Substitutions in a nanobody directed at an Acinetobacter LysR protein

The target is a LysR substrate-binding domain-containing protein from Acinetobacter.

Target sequence: MTNFDITNSERCFKIALTDIGGLYFLPKIYEKLDKIAPNISLEVVSMDMNKLTDWLITGKIDAAICNKNLEDRNINTLKLFQEKYVCLVSNNIKLENNELTLQQFLKENHAIVSASTGHNLVENYLNKKGLRRKIKLRVPQFSILNELIEKHNLIVTVPERISLFFESNKNINIYDVPFELPEFDITLHWYKKSSDIAAQKWFIKFLQHTLNNLTI

Starting nanobody: QVQLQESGGGLVQAGGSLRLSCAASGTKISKRPSGWYRQAPGKERELVAGIGFTGGILYADSVKGRFTISRDNAKNTVYLQMNSLKPEDTAVYYCAVRDRGRRLRSLRGGYWGQGTQVTVSS

Computed backbone of the complex, before any changes:
Amino acid sequence: MTNFDITNSERCFKIALTDIGGLYFLPKIYEKLDKIAPNISLEVVSMDMNKLTDWLITGKIDAAICNKNLEDRNINTLKLFQEKYVCLVSNNIKLENNELTLQQFLKENHAIVSASTGHNLVENYLNKKGLRRKIKLRVPQFSILNELIEKHNLIVTVPERISLFFESNKNINIYDVPFELPEFDITLHWYKKSSDIAAQKWFIKFLQHTLNNLTI
Amino acid sequence: QVQLQESGGGLVQAGGSLRLSCAASGTKISKRPSGWYRQAPGKERELVAGIGFTGGILYADSVKGRFTISRDNAKNTVYLQMNSLKPEDTAVYYCAVRDRGRRLRSLRGGYWGQGTQVTVSS
Repeated sequence: MTNFDITNSERCFKIALTDIGGLYFLPKIYEKLDKIAPNISLEVVSMDMNKLTDWLITGKIDAAICNKNLEDRNINTLKLFQEKYVCLVSNNIKLENNELTLQQFLKENHAIVSASTGHNLVENYLNKKGLRRKIKLRVPQFSILNELIEKHNLIVTVPERISLFFESNKNINIYDVPFELPEFDITLHWYKKSSDIAAQKWFIKFLQHTLNNLTI
Repeated sequence: QVQLQESGGGLVQAGGSLRLSCAASGTKISKRPSGWYRQAPGKERELVAGIGFTGGILYADSVKGRFTISRDNAKNTVYLQMNSLKPEDTAVYYCAVRDRGRRLRSLRGGYWGQGTQVTVSS
């Protein structure tokens, strides 16, 4: 196995992310990559949870960051951190006692993202409890929802770290989900046999190092 | 009954450093958003740095790269390391533990410390 020539390589590495994963992770990944390996490029592949295992094994992507364990013997997993969901709520929705109750949560209109993003845990929980919310809008990505939340009285459920990007928007309030939903892990995934290829081995170690510092 | 005890304020020359501490009792900082706020004379109180309870961090643009917020859950304490201090950083600094579901930048609700004076001389 020959060493990977980081300085001169023009290789393109491919990583699967959701749009909010890109918002949170990509600035740190790219900043470091550009500094140490300026000729290497990245391609971000839109998240599809149903295809991730196949994409990793066949080499269509080199890595993925998502909110679920893939549970395949050919896939390695590293926990990056724990996360939880919160609700983004238009300031126009009046809440008694400054609290989003379960009854109001179920009564209000919601927008959700495609299950292919992996962000279907709230729906899974509600279905298990025999509860149903009013879903008025289904979109492929979270970023589409920004303007719609404040103007159209929609509730959107997002990871807490993503809600911090909305902190300057006075027209959107942030509330806990009104039921006991477990925290979930954000995880890095790669094909087990990637360690047999010098370029792949380097890229995975690079990601592990770069993303370990996100614990700040 | 929740109590927040700030310490570490004082007078410092421009370019210097201070470390503020906020010891909490009656609540666990690991279970609520928390942060540091400041109020200069004649100005509104503003967020300096905040931590969501899962560990996400938000800084005011004016302090980014100079200040570092951290917390020690075992000691139930929030810290603010302030480096490269400027006269414009002169203010009373407040620790707060926020209600769950409140924006960190909101000034309403939660529990507040009494404040500690930071004065940066030119």

All structures and binding outcomes described here are computed predictions, not measurements.

The Arg100Thr + Gly101Asp mutant (numbered sequentially along the chain) is predicted to bind worse than the starting nanobody, which serves as the baseline. In CDR3, Arg100 forms a salt bridge with target Asp176 while lying near the like-charged Lys84, and Gly101 grazes target Ile174 and Tyr175. The mutant cannot be placed reliably, perhaps because it loses the bridge and adds an acid near Asp176.

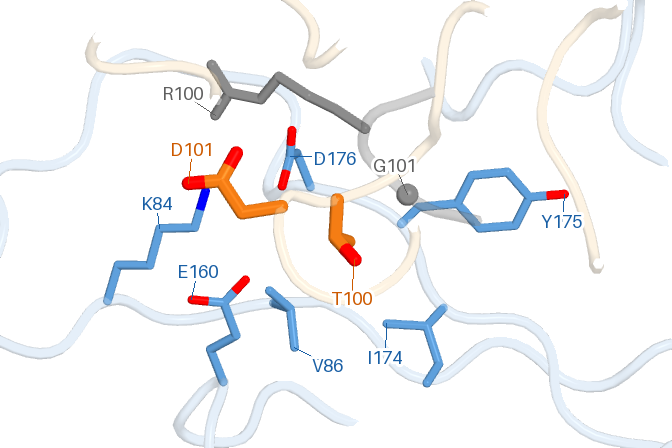
Arg100Thr + Gly101Asp, with old side chains in gray, new ones in orange and target residues, including Lys84, Ile174 and Asp176, in blue. The close-ups each come from a single predicted structure, whose polar contacts are dashed; the text counts only contacts that most of the models share.

Thr54Asn + Arg103Lys is expected to be a weaker binder. Thr54 in CDR2 hydrogen-bonds to target Glu83, Glu160 and Arg161. Arg103 in CDR3 bonds to the backbone of target Glu167 and rests against Glu167, Lys170 and Ile174. Although polarity and charge are conserved, no dependable pose emerges, and either substitution could be responsible.

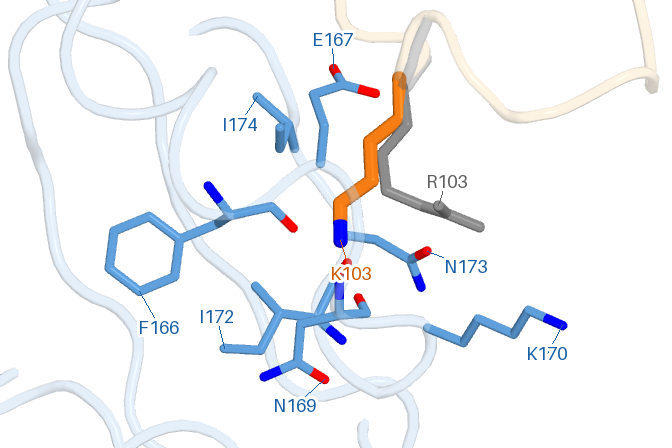
Arg103Lys, overlaid on the baseline pose, with target Glu167, Lys170 and Ile174.

Arg103Asn alone is predicted to bind worse. Its placement is uncertain, but asparagine is probably too short to reproduce arginine's packing and its reach to the backbone of target Glu167.

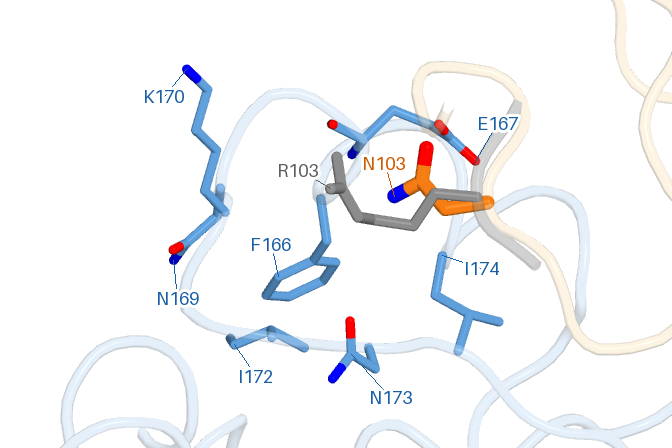
Arg103Asn, overlaid on the baseline pose, near target Glu167, Asn169 and Lys170.

Gly55Pro gives a weaker predicted binder. Gly55 in CDR2 only brushes target Arg161, and the mutant has no reliable pose, so contacts do not explain the result. Proline may restrict a loop shape that glycine allows.

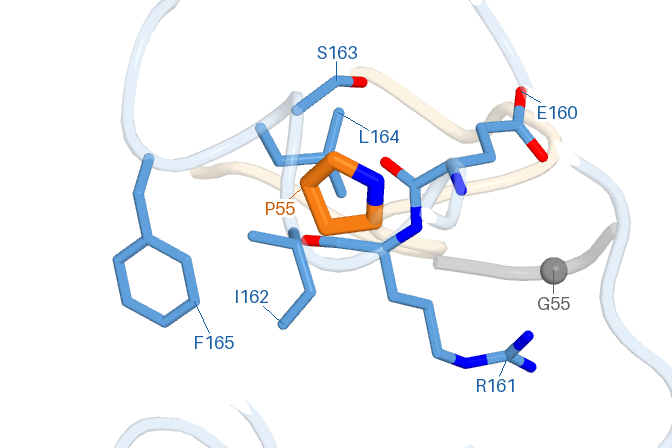
Gly55Pro, overlaid on the baseline pose, beside target Glu160, Arg161 and Leu164.

Phe53Asn + Gly56Asp is predicted to bind worse. Binder Phe53 lies against target Lys84 and bonds through its backbone to Glu160, while Gly56 skims target Arg161 and Leu164. The new contacts are unresolved, but lost aromatic packing or an added acid near Glu160 could each be costly.

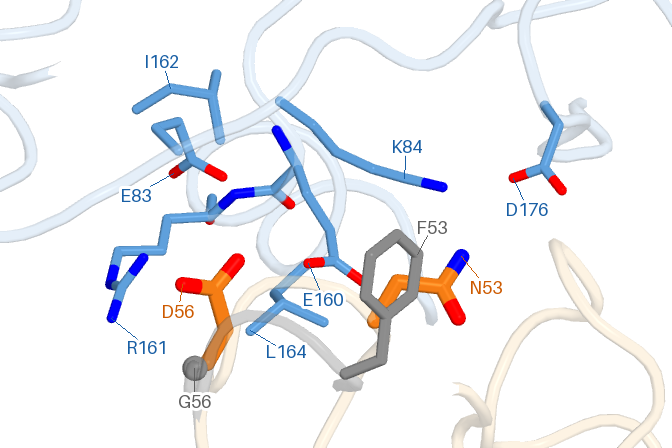
Phe53Asn + Gly56Asp, overlaid on the baseline pose, with target Lys84, Glu160 and Leu164.

With Gly55Arg + Arg105Thr, the nanobody is expected to be a weaker binder. Arg105 in CDR3 packs against target Glu167, bonds to it through the backbone and also hydrogen-bonds to Ser168. No clear binding mode emerges. Threonine removes a positive charge beside Glu167, and the new Arg55 may be repelled by target Arg161.

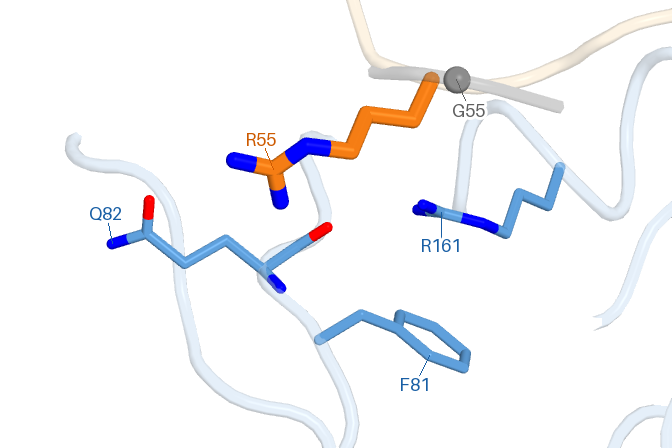
Gly55Arg with target Phe81, Gln82 and Arg161.

Gly55Pro + Arg105Asn is predicted to bind worse, and its pose is uncertain. Because the proline is already unfavorable alone, this mutant says little about asparagine beside target Glu167 and Ser168.

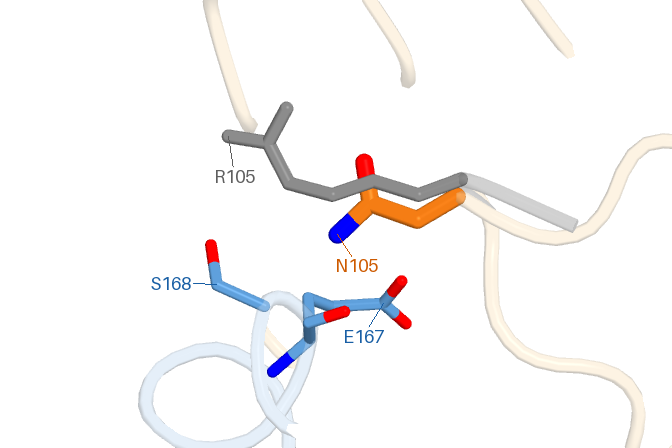
Arg105Asn, overlaid on the baseline pose, beside target Glu167 and Ser168.

Weaker binding is predicted for Arg103Ile + Arg105Thr. Both arginines lie against target Glu167 in the baseline, whereas the mutant finds no convincing position. Short, branched, neutral side chains probably suit this acidic spot less well.

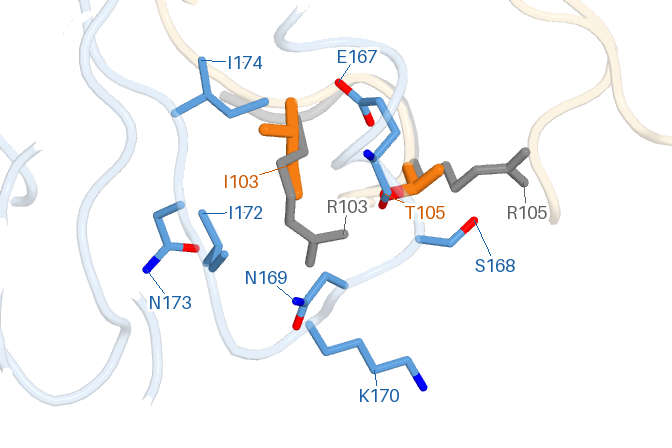
Arg103Ile + Arg105Thr, overlaid on the baseline pose, with target Glu167, Ser168 and Ile174.

Phe53His + Thr54His is expected to be a weaker binder. Both original residues pack against target Lys84 and bond to Glu160. The mutant's contacts cannot be assigned, but histidine is more polar than phenylalanine and may be too bulky for threonine's hydrogen-bonded niche.

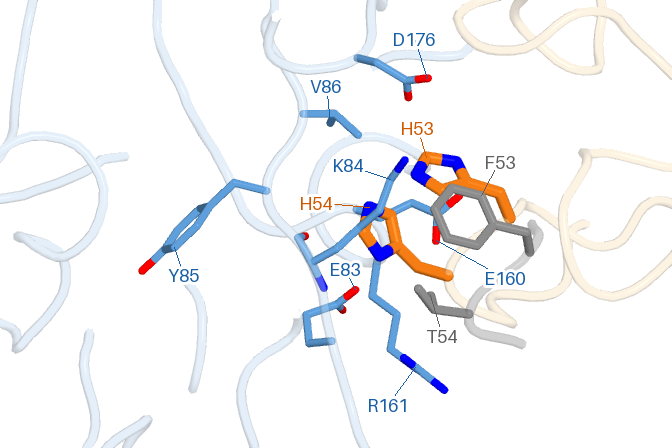
Phe53His + Thr54His, overlaid on the baseline pose, with target Glu83, Lys84 and Glu160.

Leu104Arg + Arg105His is predicted to bind worse. The original residues both pack against target Glu167 and bond to it through their backbones. The mutant lacks a trustworthy pose, suggesting that these bonds may depend on side chains that hold the loop in place.

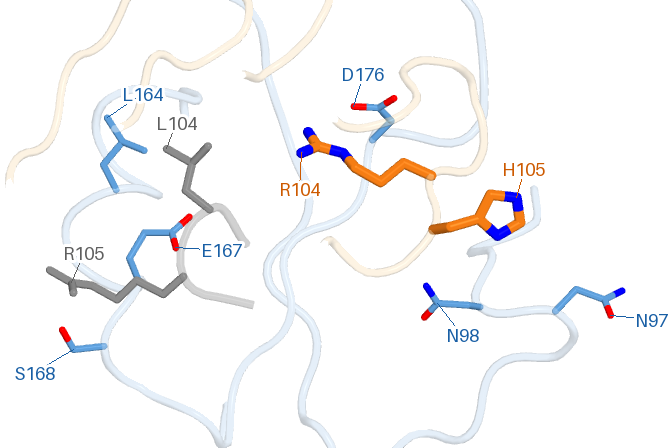
Leu104Arg + Arg105His, overlaid on the baseline pose, near target Leu164, Glu167 and Ser168.

Arg100Lys + Arg102Gly is predicted to bind better and becomes the baseline. Lys100 only grazes target Asp176, so both the salt bridge and the close approach to the like-charged Lys84 disappear. Arg102 brushes target Asn98 and Ile174, and glycine keeps only the light contact with Ile174. These contacts do not clearly explain the gain. Reduced repulsion or a more flexible CDR3 may contribute, but neither substitution is tested alone.

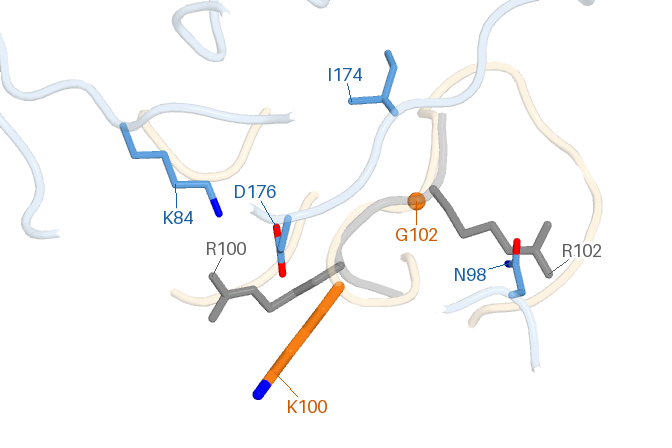
Arg100Lys + Arg102Gly with target Lys84, Asn98, Ile174 and Asp176.

Arg103Trp is expected to be a far weaker binder than this baseline. Arg103 now bonds to the backbones of target Glu167 and Asn169 and packs against Glu167 and Lys170. Tryptophan yields no reliable pose, probably because its rigid ring cannot replace a flexible side chain that donates several hydrogen bonds.

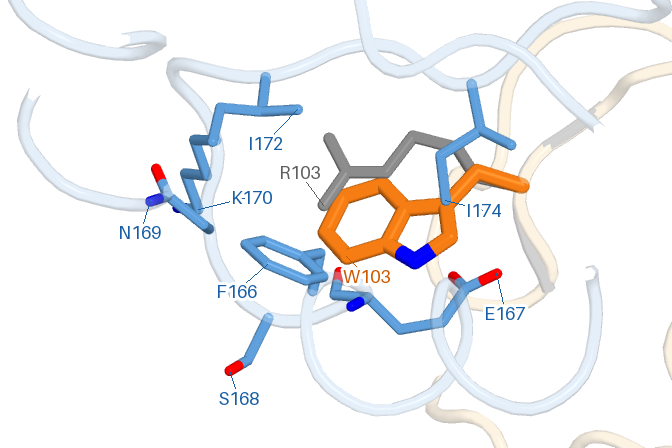
Arg103Trp, overlaid on the baseline pose, with target Glu167, Asn169 and Lys170.

Arg103Gln + Arg105Ile is predicted to bind much worse. The mutant cannot be positioned with confidence. Glutamine can still donate hydrogen bonds, but both substitutions sacrifice reach and positive charge around target Glu167, which may account for the loss.

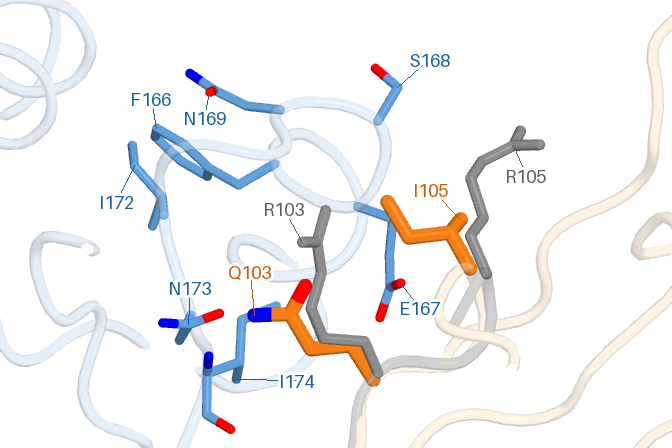
Arg103Gln + Arg105Ile, overlaid on the baseline pose, near target Glu167, Ser168 and Asn169.

Gly52His gives a far weaker predicted binder. Gly52 in CDR2 makes only glancing contact with target Glu160, yet histidine leaves the complex poorly defined. There may be no room for a ring here.

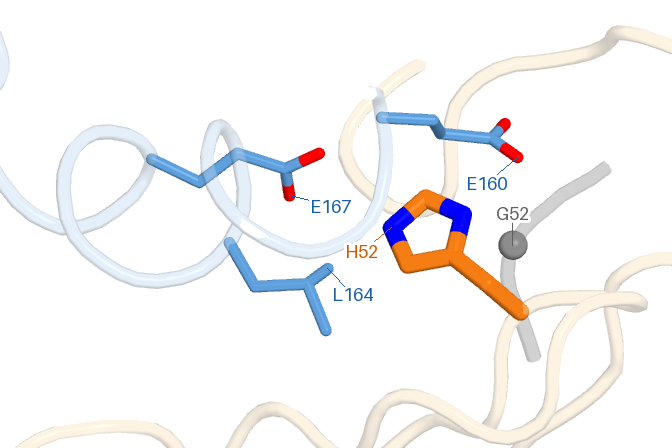
Gly52His with target Glu160, Leu164 and Glu167.

Ile57Thr is expected to be a stronger binder and is carried forward. Ile57 in CDR2 lightly contacts target Leu164 and Ile216, whereas Thr57 forms a backbone-to-backbone hydrogen bond with Ile216. Binder Thr54 meanwhile loses hydrogen bonds to target Glu83 and Arg161. Since the new bond involves only main-chain atoms, the smaller side chain may help indirectly by letting the loop settle differently.

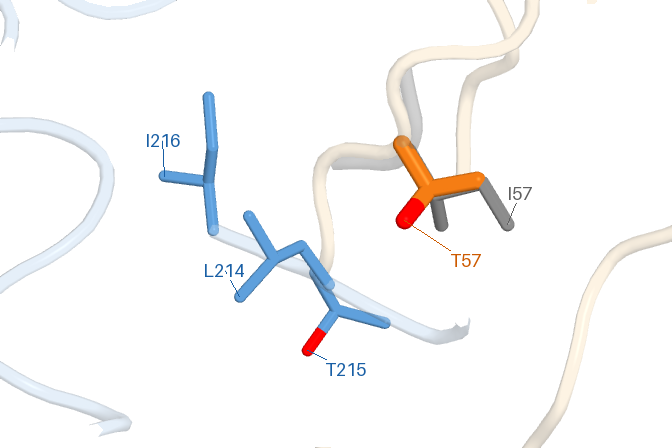
Ile57Thr with target Leu214, Thr215 and Ile216.

Gly52Asn is predicted to bind far worse than the new baseline. The glycine again just brushes target Glu160, and the mutant has no dependable pose. Together with the histidine result, this suggests that position 52 needs glycine's small size or backbone freedom.

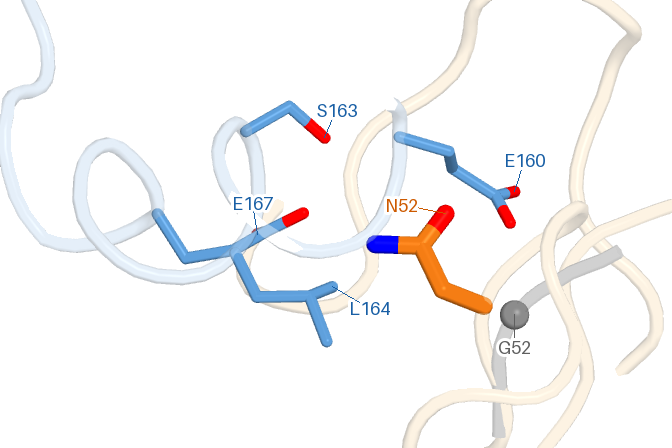
Gly52Asn, overlaid on the baseline pose, near target Glu160, Ser163 and Leu164.

Gly56Phe + Leu58Asn is expected to be a much weaker binder. Phe56 packs against target Glu160, Arg161 and Leu164, where glycine makes little contact. However, Asn58 gives up leucine's packing against target Glu167 and Ile216 and merely grazes Leu164. The pose shifts, bringing binder Phe53 against Glu160, and Thr54 trades its backbone bond to Arg161 for another hydrogen bond to that residue. Binder Thr57 loses its bond with Ile216, and Tyr59 its packing against target Thr215. The losses appear to outweigh the gains, though either the bulky ring or the missing leucine could cause them.

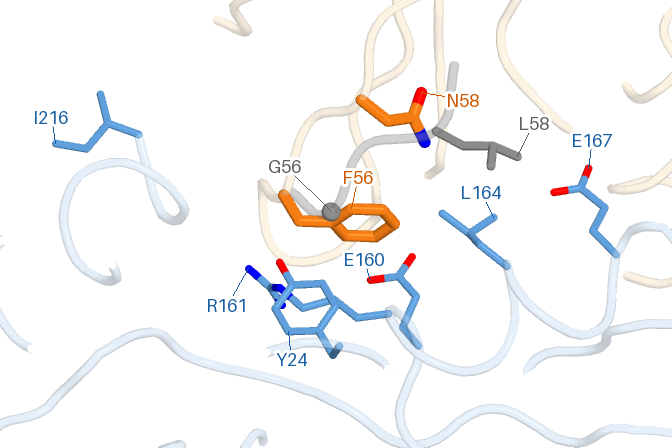
Gly56Phe + Leu58Asn with target Glu160, Arg161, Leu164, Glu167 and Ile216.

Gly56Val + Arg108Asp is predicted to bind better, and both substitutions are kept. Val56 replaces glycine's faint contacts with packing against target Glu160, Arg161 and Leu164, and binder Phe53 gains packing against target Val86, Glu160 and Asp176. The backbone bonds from Thr54 to target Arg161 and from Thr57 to target Ile216 are lost. Position 108 in CDR3 makes no persistent target contact before or after. Valine's compact nonpolar surface is a plausible source of the gain, but an effect of the charge reversal cannot be excluded.

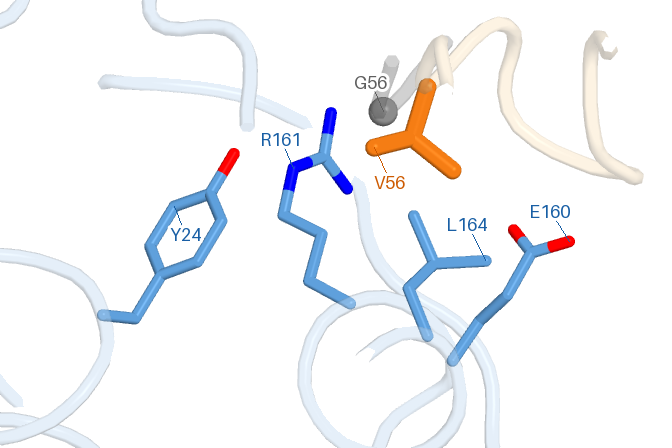
Gly56Val with target Tyr24, Glu160, Arg161 and Leu164.

The best design overall carries Gly56Val + Ile57Thr + Arg100Lys + Arg102Gly + Arg108Asp. It is predicted to bind far better than the starting nanobody, with moderate confidence in the modelled interface.

Final nanobody: QVQLQESGGGLVQAGGSLRLSCAASGTKISKRPSGWYRQAPGKERELVAGIGFTGVTLYADSVKGRFTISRDNAKNTVYLQMNSLKPEDTAVYYCAVRDKGGRLRSLDGGYWGQGTQVTVSS

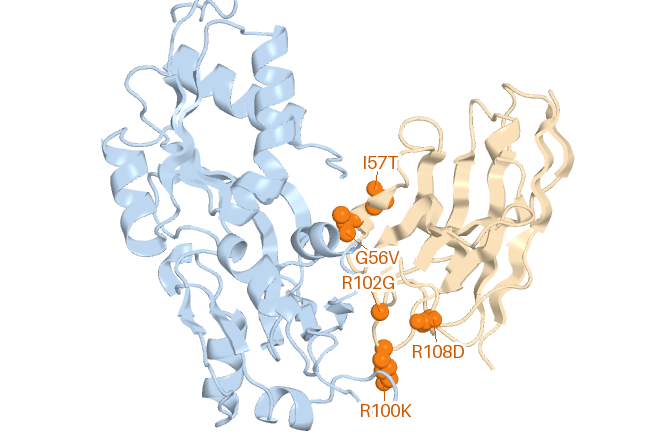
The final complex, with the target in pale blue, the nanobody in pale orange and side chains that differ from the start as orange spheres.

The predictions favor a binder that engages the region around target Lys84 and Glu160 through CDR2. They prefer an aromatic phenylalanine at binder position 53, a small hydrogen-bonding threonine at 54, a compact valine at 56, threonine at 57 and a nonpolar leucine at 58. Of these, only the preference at 57 rests on a single substitution.

In CDR3, they favor a long, hydrogen-bond-donating arginine at 103, which reaches the backbones of target Glu167, Asn169 and Ile172, with binder Leu104 and Arg105 also holding Glu167. Nearby, Lys100 rests against target Glu99, while Gly101 and Gly102 bond through their backbones to target Asn98 and Ile174, respectively. The predictions argue against histidine or asparagine in place of Gly52, proline at 55 and replacement of Arg103. On the evidence of paired substitutions, they also discourage replacing Arg105 or combining a large ring at 56 with a polar residue at 58.